# Shaping a helical minibinder against a DUF305 protein

The starting design is a 65-residue minibinder that lays two helices against a methionine-rich DUF305 domain-containing protein from Paracoccaceae. Every structure and outcome here is computed, and none has been measured.

Target sequence: MKLIPLILAASLFAGMAAGQDMAAMVDPAMKPLMEPMDAMMKAMPMASTGKPDADFLLMMIPHHQSAIDMARVELANGKDDATRAMAQKVIDAQTAEIAQMHEMLKAMGVE

Starting binder: SNDDDDDDARKLLLMMLFFQAYAVVMAILAQIQALGDGDPEMKAELEELKKELYELMAELRDEAD

Here is the predicted structure of the unmutated complex.
Amino acid sequence: MKLIPLILAASLFAGMAAGQDMAAMVDPAMKPLMEPMDAMMKAMPMASTGKPDADFLLMMIPHHQSAIDMARVELANGKDDATRAMAQKVIDAQTAEIAQMHEMLKAMGVE
Amino acid sequence: SNDDDDDDARKLLLMMLFFQAYAVVMAILAQIQALGDGDPEMKAELEELKKELYELMAELRDEAD
Repeated sequence: MKLIPLILAASLFAGMAAGQDMAAMVDPAMKPLMEPMDAMMKAMPMASTGKPDADFLLMMIPHHQSAIDMARVELANGKDDATRAMAQKVIDAQTAEIAQMHEMLKAMGVE
Repeated sequence: SNDDDDDDARKLLLMMLFFQAYAVVMAILAQIQALGDGDPEMKAELEELKKELYELMAELRDEAD
């Protein structure tokens, strides 16, 4: 039984490690992502509520906020008009989704 | 490179490990949902692994501060 969770963890770790070698970790192009990623990490829940649906929402909210923060970095620094327009759409859509997820958590009695 | 560059690289590594653990927690949540009412022994194992991953995430966040 523990074999299936171990296989999932090993597969995700191996896939991530293969796509993110140590040279990429020190790449100056990664620095603009450090602040959004740090904020996401600090906002993540560190304990289960005991309700898997609520746990999903509580992890998705900071994930969505990080996407918004990265989109704002694109608006501040990006030069391609179509990419900047996509970044604005990300901000608008995911801001609305965060508000909806908070309402769902309230309906679950978690907030 | 000096102390500032080493600190940035270390923090980035710790954040990447944190987000690898986060991705596994999301996968576990999806698996628990897929099992529904079935296989309570596996759901218990997944809940225990999820708990261990939350603990790892907390340690990684503390180390990255």

Along helix 1, binder M15, F18 and F19 cover a patch around target M37, M40 and M41, while Y22, M26 and L29 continue toward target M59, F56 and P52. From helix 2, binder Y54 rests on the target's P45–S48 loop. Binder D8, K11 and K50 form salt bridges with target K31, D38 and D55, respectively. Residues below belong to the binder unless labelled as the target's.

## Variant 1: L46Y and A58E

With L46Y and A58E, both in helix 2, predicted affinity stays about the same. Y46 reaches target I4, where leucine had no steady partner, and E58 lies against target M46 as alanine did. R61 gains hydrogen bonds to the target backbone, but these extra contacts bring no net benefit, and the starting design is kept.

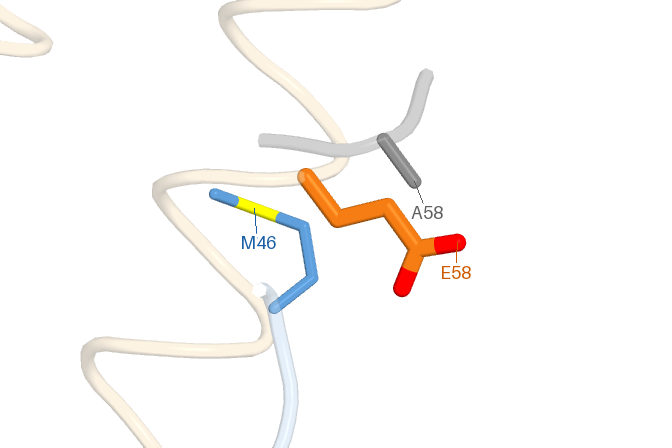
A58E beside target M46, with the old side chain in gray, the new one in orange and the target in blue. In every panel, a dashed line is a polar contact in that particular model; the description keeps to bonds found in a majority of the models.

## Variant 2: I32M

The helix 1 mutation I32M is predicted to destabilize the complex severely. Isoleucine sits against target P52, whereas the methionine variant cannot be placed reliably. A compact, branched side chain may suit this spot better than a long, flexible one, though that hardly explains so large a loss.

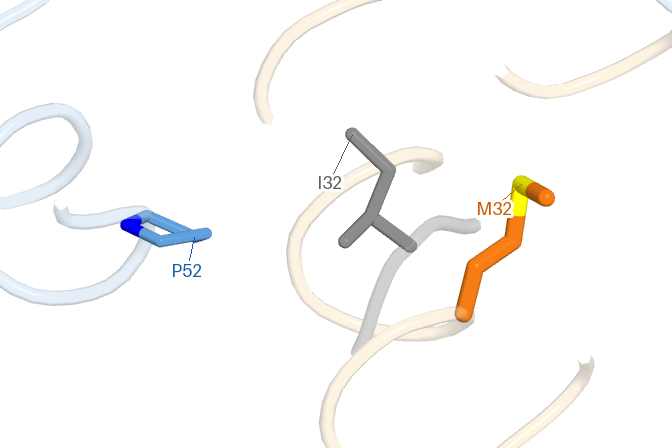
I32M near target P52, with the variant laid onto the earlier design's pose.

## Variant 3: L13V and Y54F

Combining L13V and Y54F leaves predicted binding essentially unchanged. Position 13 only grazes the target with either side chain. F54 keeps the tyrosine's contacts with the target's P45–S48 loop and M59, suggesting that the hydroxyl is dispensable. Neither mutation is kept.

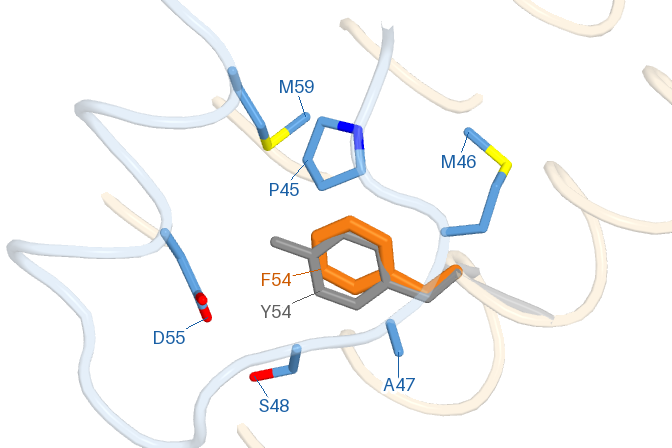
Y54F against target P45–S48 and M59, with the old binder laid onto the new pose.

## Variant 4: L12F, L17K, F19D and Y54F

The variant carrying L12F, L17K, F19D and Y54F is predicted to bind more tightly and becomes the best design so far. L12 only brushed target M34 and M37, but F12 settles among both, along with target M22 and M30. Flexible methionines mould well around an aromatic ring, which may outweigh two losses: F19's hydrophobic packing and K11's salt bridge to target D38. K17 has no steady contact, and F54 keeps its partners. No single mutation can take the credit.

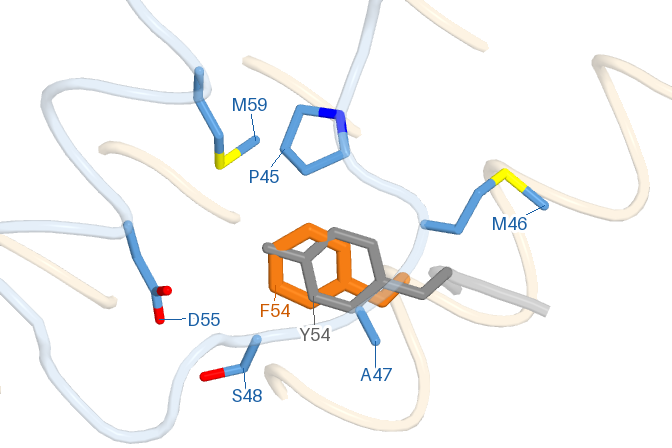
Y54F beside target P45–S48, D55 and M59.

## Variant 5: Y22I and F54Y

Y22I together with F54Y makes predicted affinity fall sharply. Y22 had touched target M44, M59 and H63 and hydrogen-bonded to the backbone of target M59, a bond isoleucine cannot make. F54Y returns a hydroxyl to the ring on the target loop. The variant's placement is too uncertain to show which change matters.

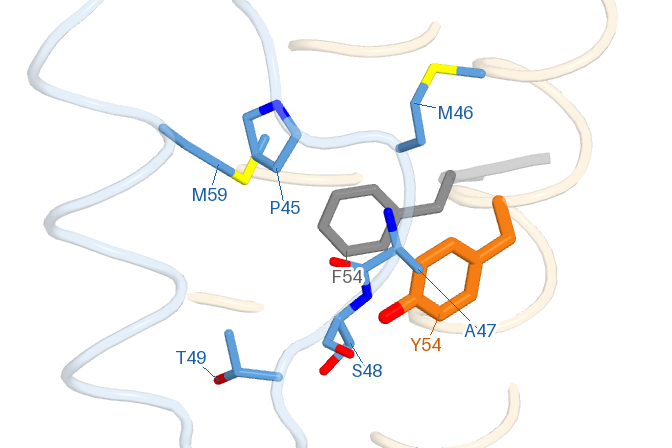
F54Y near target P45–T49 and M59, with the variant laid onto the earlier design's pose.

## Variant 6: K17G and Q31M

With K17G and Q31M, the binder is predicted to bind far more weakly. K17 had no stable contact and Q31 only skimmed target I4, so lost contacts explain little, and no dependable pose emerges. Glycine may weaken helix 1 itself.

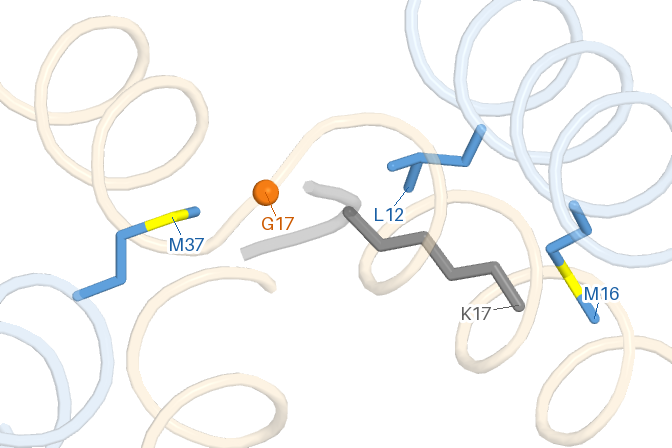
K17G near target L12, M16 and M37, with the variant laid onto the earlier design's pose.

## Variant 7: A21W and M26V

A21W and M26V are jointly predicted to destabilize the complex greatly. M26 had nestled among target F56, M59 and M60, which a short valine would struggle to reach. Tryptophan also adds bulk where alanine had no steady target contact. Either could be responsible, since the model cannot settle on a pose.

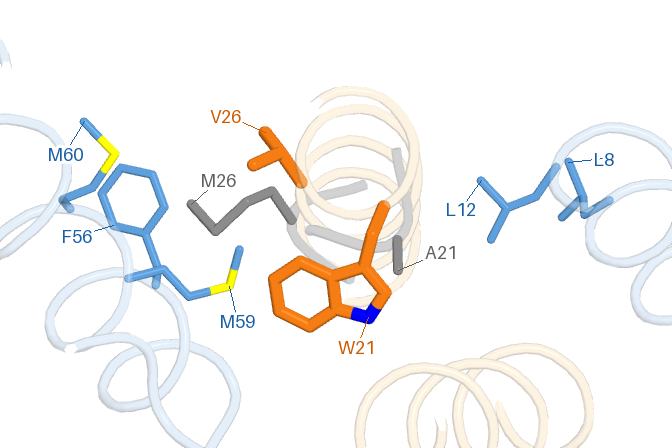
M26V and A21W with target L8, L12, F56, M59 and M60.

## Variant 8: K11R and L29R

Predicted affinity falls steeply with K11R and L29R. K11 was only grazing target M34, while L29 fitted against target P52, D55 and F56. Putting a charge against the proline and phenylalanine rings is the likelier problem, despite the nearby aspartate, but there is no trustworthy pose to check.

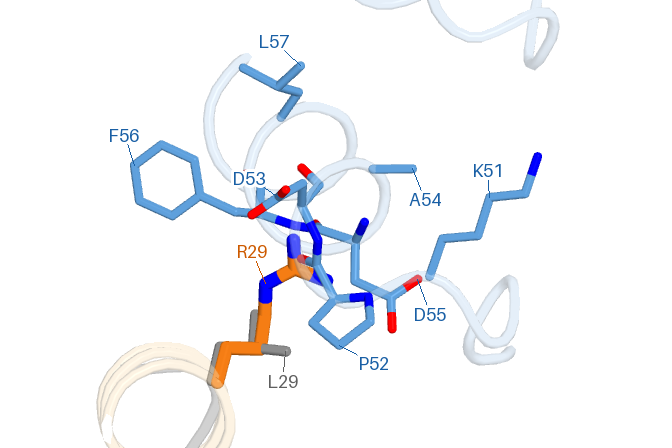
L29R beside target K51–L57, with the variant laid onto the earlier design's pose.

## Variant 9: F12W and A64G

The pair F12W and A64G is predicted to bind more weakly. F12 had occupied the cluster of target M22, M30, M34 and M37, and A64 just reached target M41. The larger ring might fit differently, or glycine might fray the end of helix 2; the uncertain model cannot distinguish these.

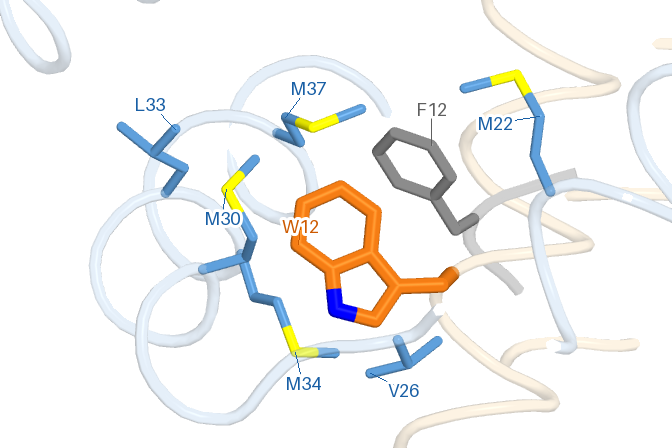
F12W among target M22, M30, M34 and M37.

## Variant 10: Y22I and M42E

Y22I paired with M42E is predicted to stabilize the complex, and both are carried forward. I22 gives up the backbone hydrogen bond but keeps target M44, M59 and H63 and adds target M40. D19 now hydrogen-bonds to target H63. Position 42 shifts from a light touch on target M1 to one on target K2, whose charge complements glutamate. Y22I also appeared in variant 5, so that loss probably involved F54Y or the absence of E42.

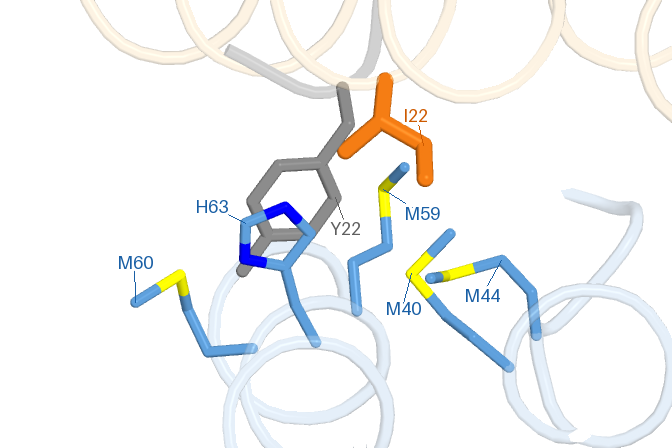
Y22I among target M40, M44, M59 and H63.

## Variant 11: D19F, Q20G, V24A and F54Y

Introducing D19F, Q20G, V24A and F54Y makes predicted affinity fall a long way. Phenylalanine cannot keep D19's hydrogen bond to target H63, and the other helix 1 mutations trim side chains that rested on target L12 and L8. Add a mid-helix glycine and the restored hydroxyl at 54, and there are several possible causes, with no reliable pose to separate them.

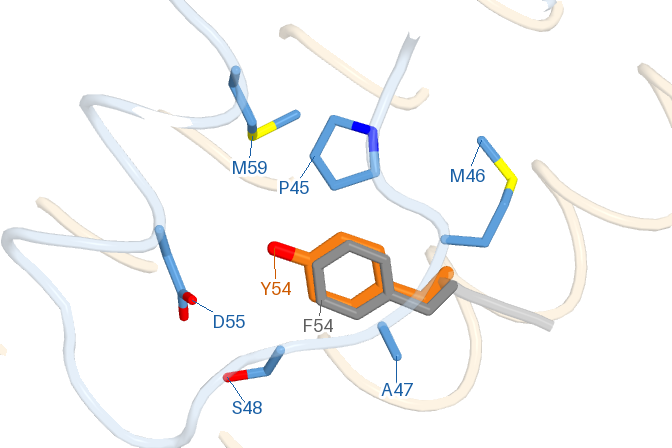
F54Y beside target P45–S48, D55 and M59.

## Variant 12: L29D, K50E, F54Y and L60Y

The combination of L29D, K50E, F54Y and L60Y is predicted to bind much more weakly. L29 had lain against target P52, D55 and F56, and K50 had bonded to target S48 and D55. Both become acids and may repel target D55, although the new arrangement is unresolved. L60 had scarcely met target M41. F54Y again accompanies a large loss, but it is never tested alone, and tyrosine was tolerated at the start.

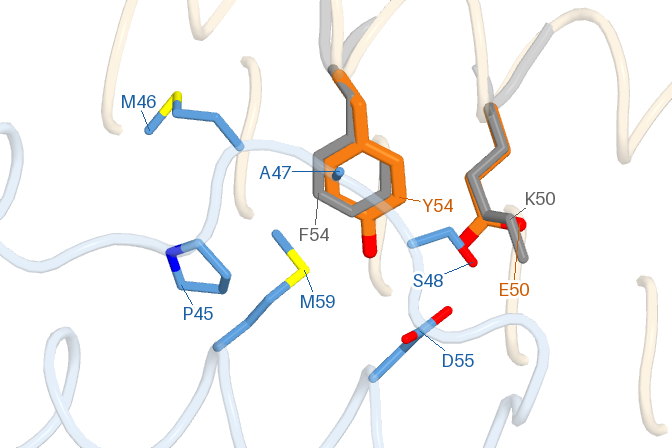
F54Y and K50E near target P45–S48 and D55, with the variant laid onto the earlier design's pose.

## Variant 13: F12W and D39Q

F12W with D39Q makes little difference to predicted affinity, so neither is retained. F12 touched target V26, M30 and M34; W12 contacts target M25, M30, L33 and M34 and hydrogen-bonds to the backbone of target M25. Position 39, in the binder's loop, has no steady contact either way. Tryptophan can fit here, so variant 9's loss may reflect A64G or its different background.

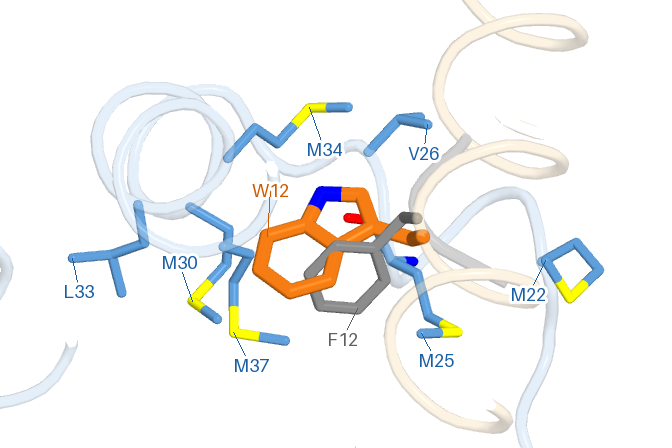
F12W beside target M25, M30, L33 and M34.

## Variant 14: A27E

On its own, A27E is predicted to stabilize the complex, giving a new best design so far. Alanine had no steady partner, whereas glutamate just reaches target P5, and Q31 now rests on that proline too. No salt bridge appears. The benefit may come from better seating against the target's N-terminal helix, though the contact changes are modest.

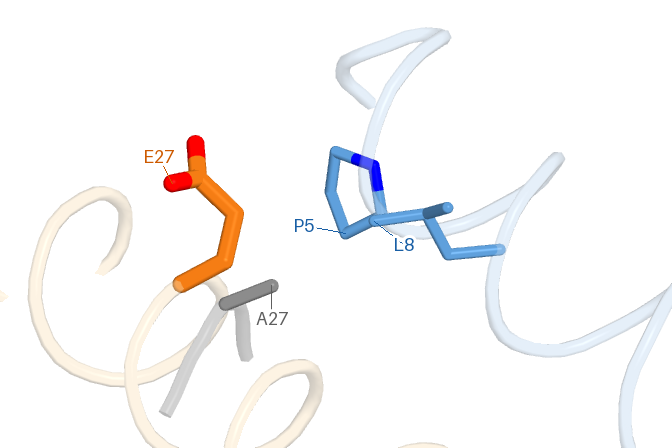
A27E near target P5 and L8.

## Variant 15: E47R and K50M

Predicted affinity rises with E47R and K50M in helix 2, and both are kept. R47 lightly touches target G50 and P52, while M50 gives up lysine's hydrogen bond to target S48 and salt bridge to target D55. The contacts do not readily explain the gain. Swapping an acid for a base at 47 may compensate near the target's acidic D53 and D55.

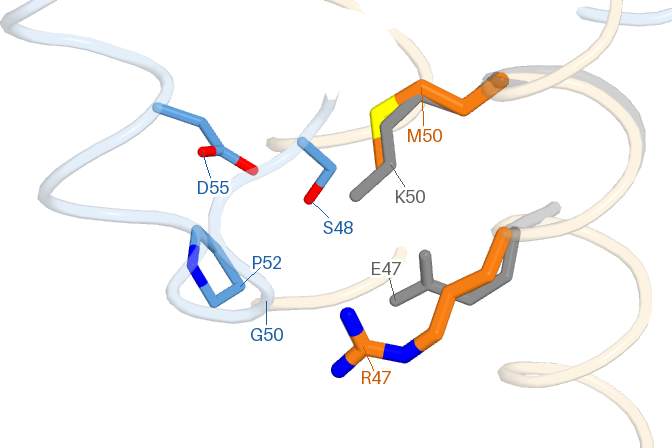
K50M and E47R near target S48, G50, P52 and D55.

## Variant 16: L49M and F54E

L49M and F54E produce a large fall in predicted affinity. L49 had contacted target P5 and A9, but methionine finds no steady partner. E54 only skims target M46, A47 and S48, losing the ring's contacts with target P45 and M59. Both helix 2 positions thus shed hydrophobic packing, which probably outweighs the scattered gains elsewhere.

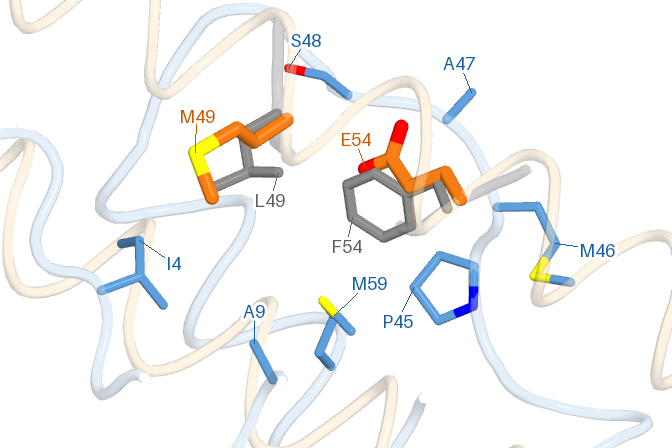
F54E and L49M with target I4, A9, P45–S48 and M59.

## Variant 17: M15F

The single mutation M15F leaves predicted affinity about level and is not kept. Phenylalanine meets the same target residues as methionine: M34, M37, D38 and M41. This patch seems to accept either large hydrophobic side chain.

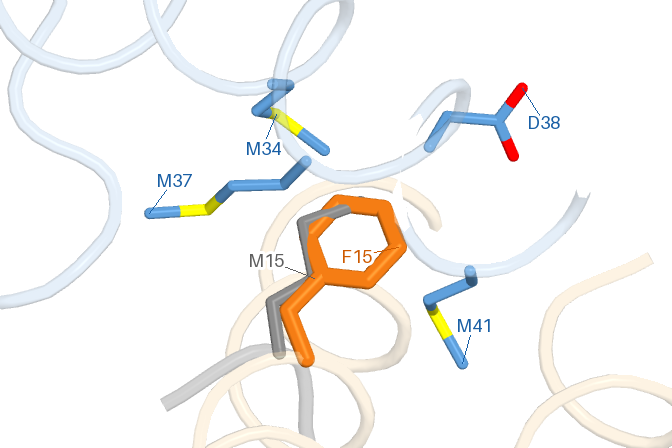
M15F against target M34, M37, D38 and M41.

## Variant 18: L53I and A58K

With L53I and A58K, the binder is predicted to bind more tightly, and both are carried forward. L53 only brushed target A9 and L12, whereas I53 presses against target F13. K58 lies on target M46 more fully than alanine did, presumably through its hydrocarbon stem. E27, E42 and L46 also gain contacts near the target's N-terminus. Closer packing is a plausible reason, but the two mutations cannot be separated.

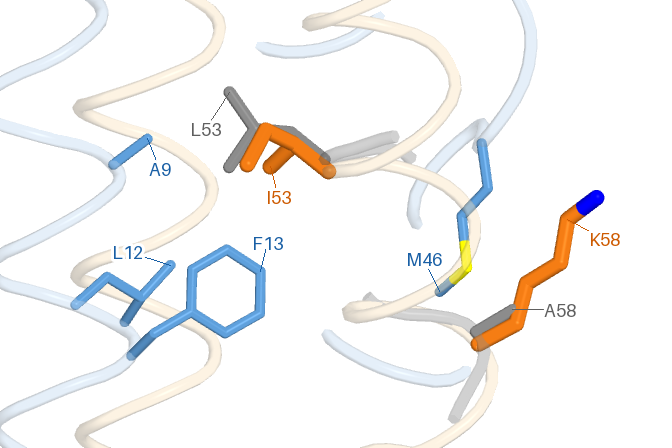
L53I and A58K with target A9, L12, F13 and M46.

## What this target wants from a binder

Variant 18 is the best design overall, predicted to bind far more tightly than the start, with a confidently modelled interface. It carries L12F, L17K, F19D, Y22I, A27E, M42E, E47R, K50M, L53I, Y54F and A58K.

Final binder: SNDDDDDDARKFLLMMKFDQAIAVVMEILAQIQALGDGDPEEKAELRELMKEIFELMKELRDEAD

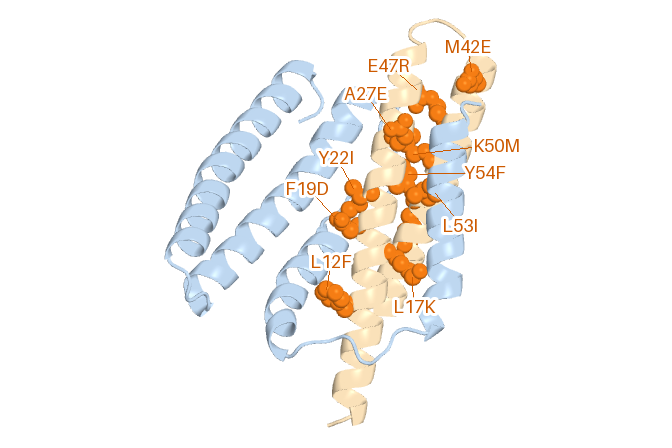
The whole final complex, with the target in pale blue, the binder in pale orange and side chains that differ from the start as orange spheres.

The predictions favor a broad hydrophobic face on helix 1: an aromatic ring at 12, methionine or phenylalanine at 15, and F18 and I22 over the target's methionines. M26 and L29 continue that face onto target F56, and isoleucine is preferred to methionine at 32. On helix 2, they favor phenylalanine at 54 against the target's M46–S48 loop and M59, with L49 and I53 meeting the target's N-terminal helix.

Polar residues suit particular spots: D19 by target H63, E27 along target P5 and L8, and E42 by target K2. Salt bridges appear negotiable, since those of K11 and K50 both disappear in improved designs.

The changes to avoid are charges at 29 or 54, a shorter side chain at 26, and glycine within the helices. These warnings, like most of the gains, rest on combined mutations, so each position's individual role remains an inference.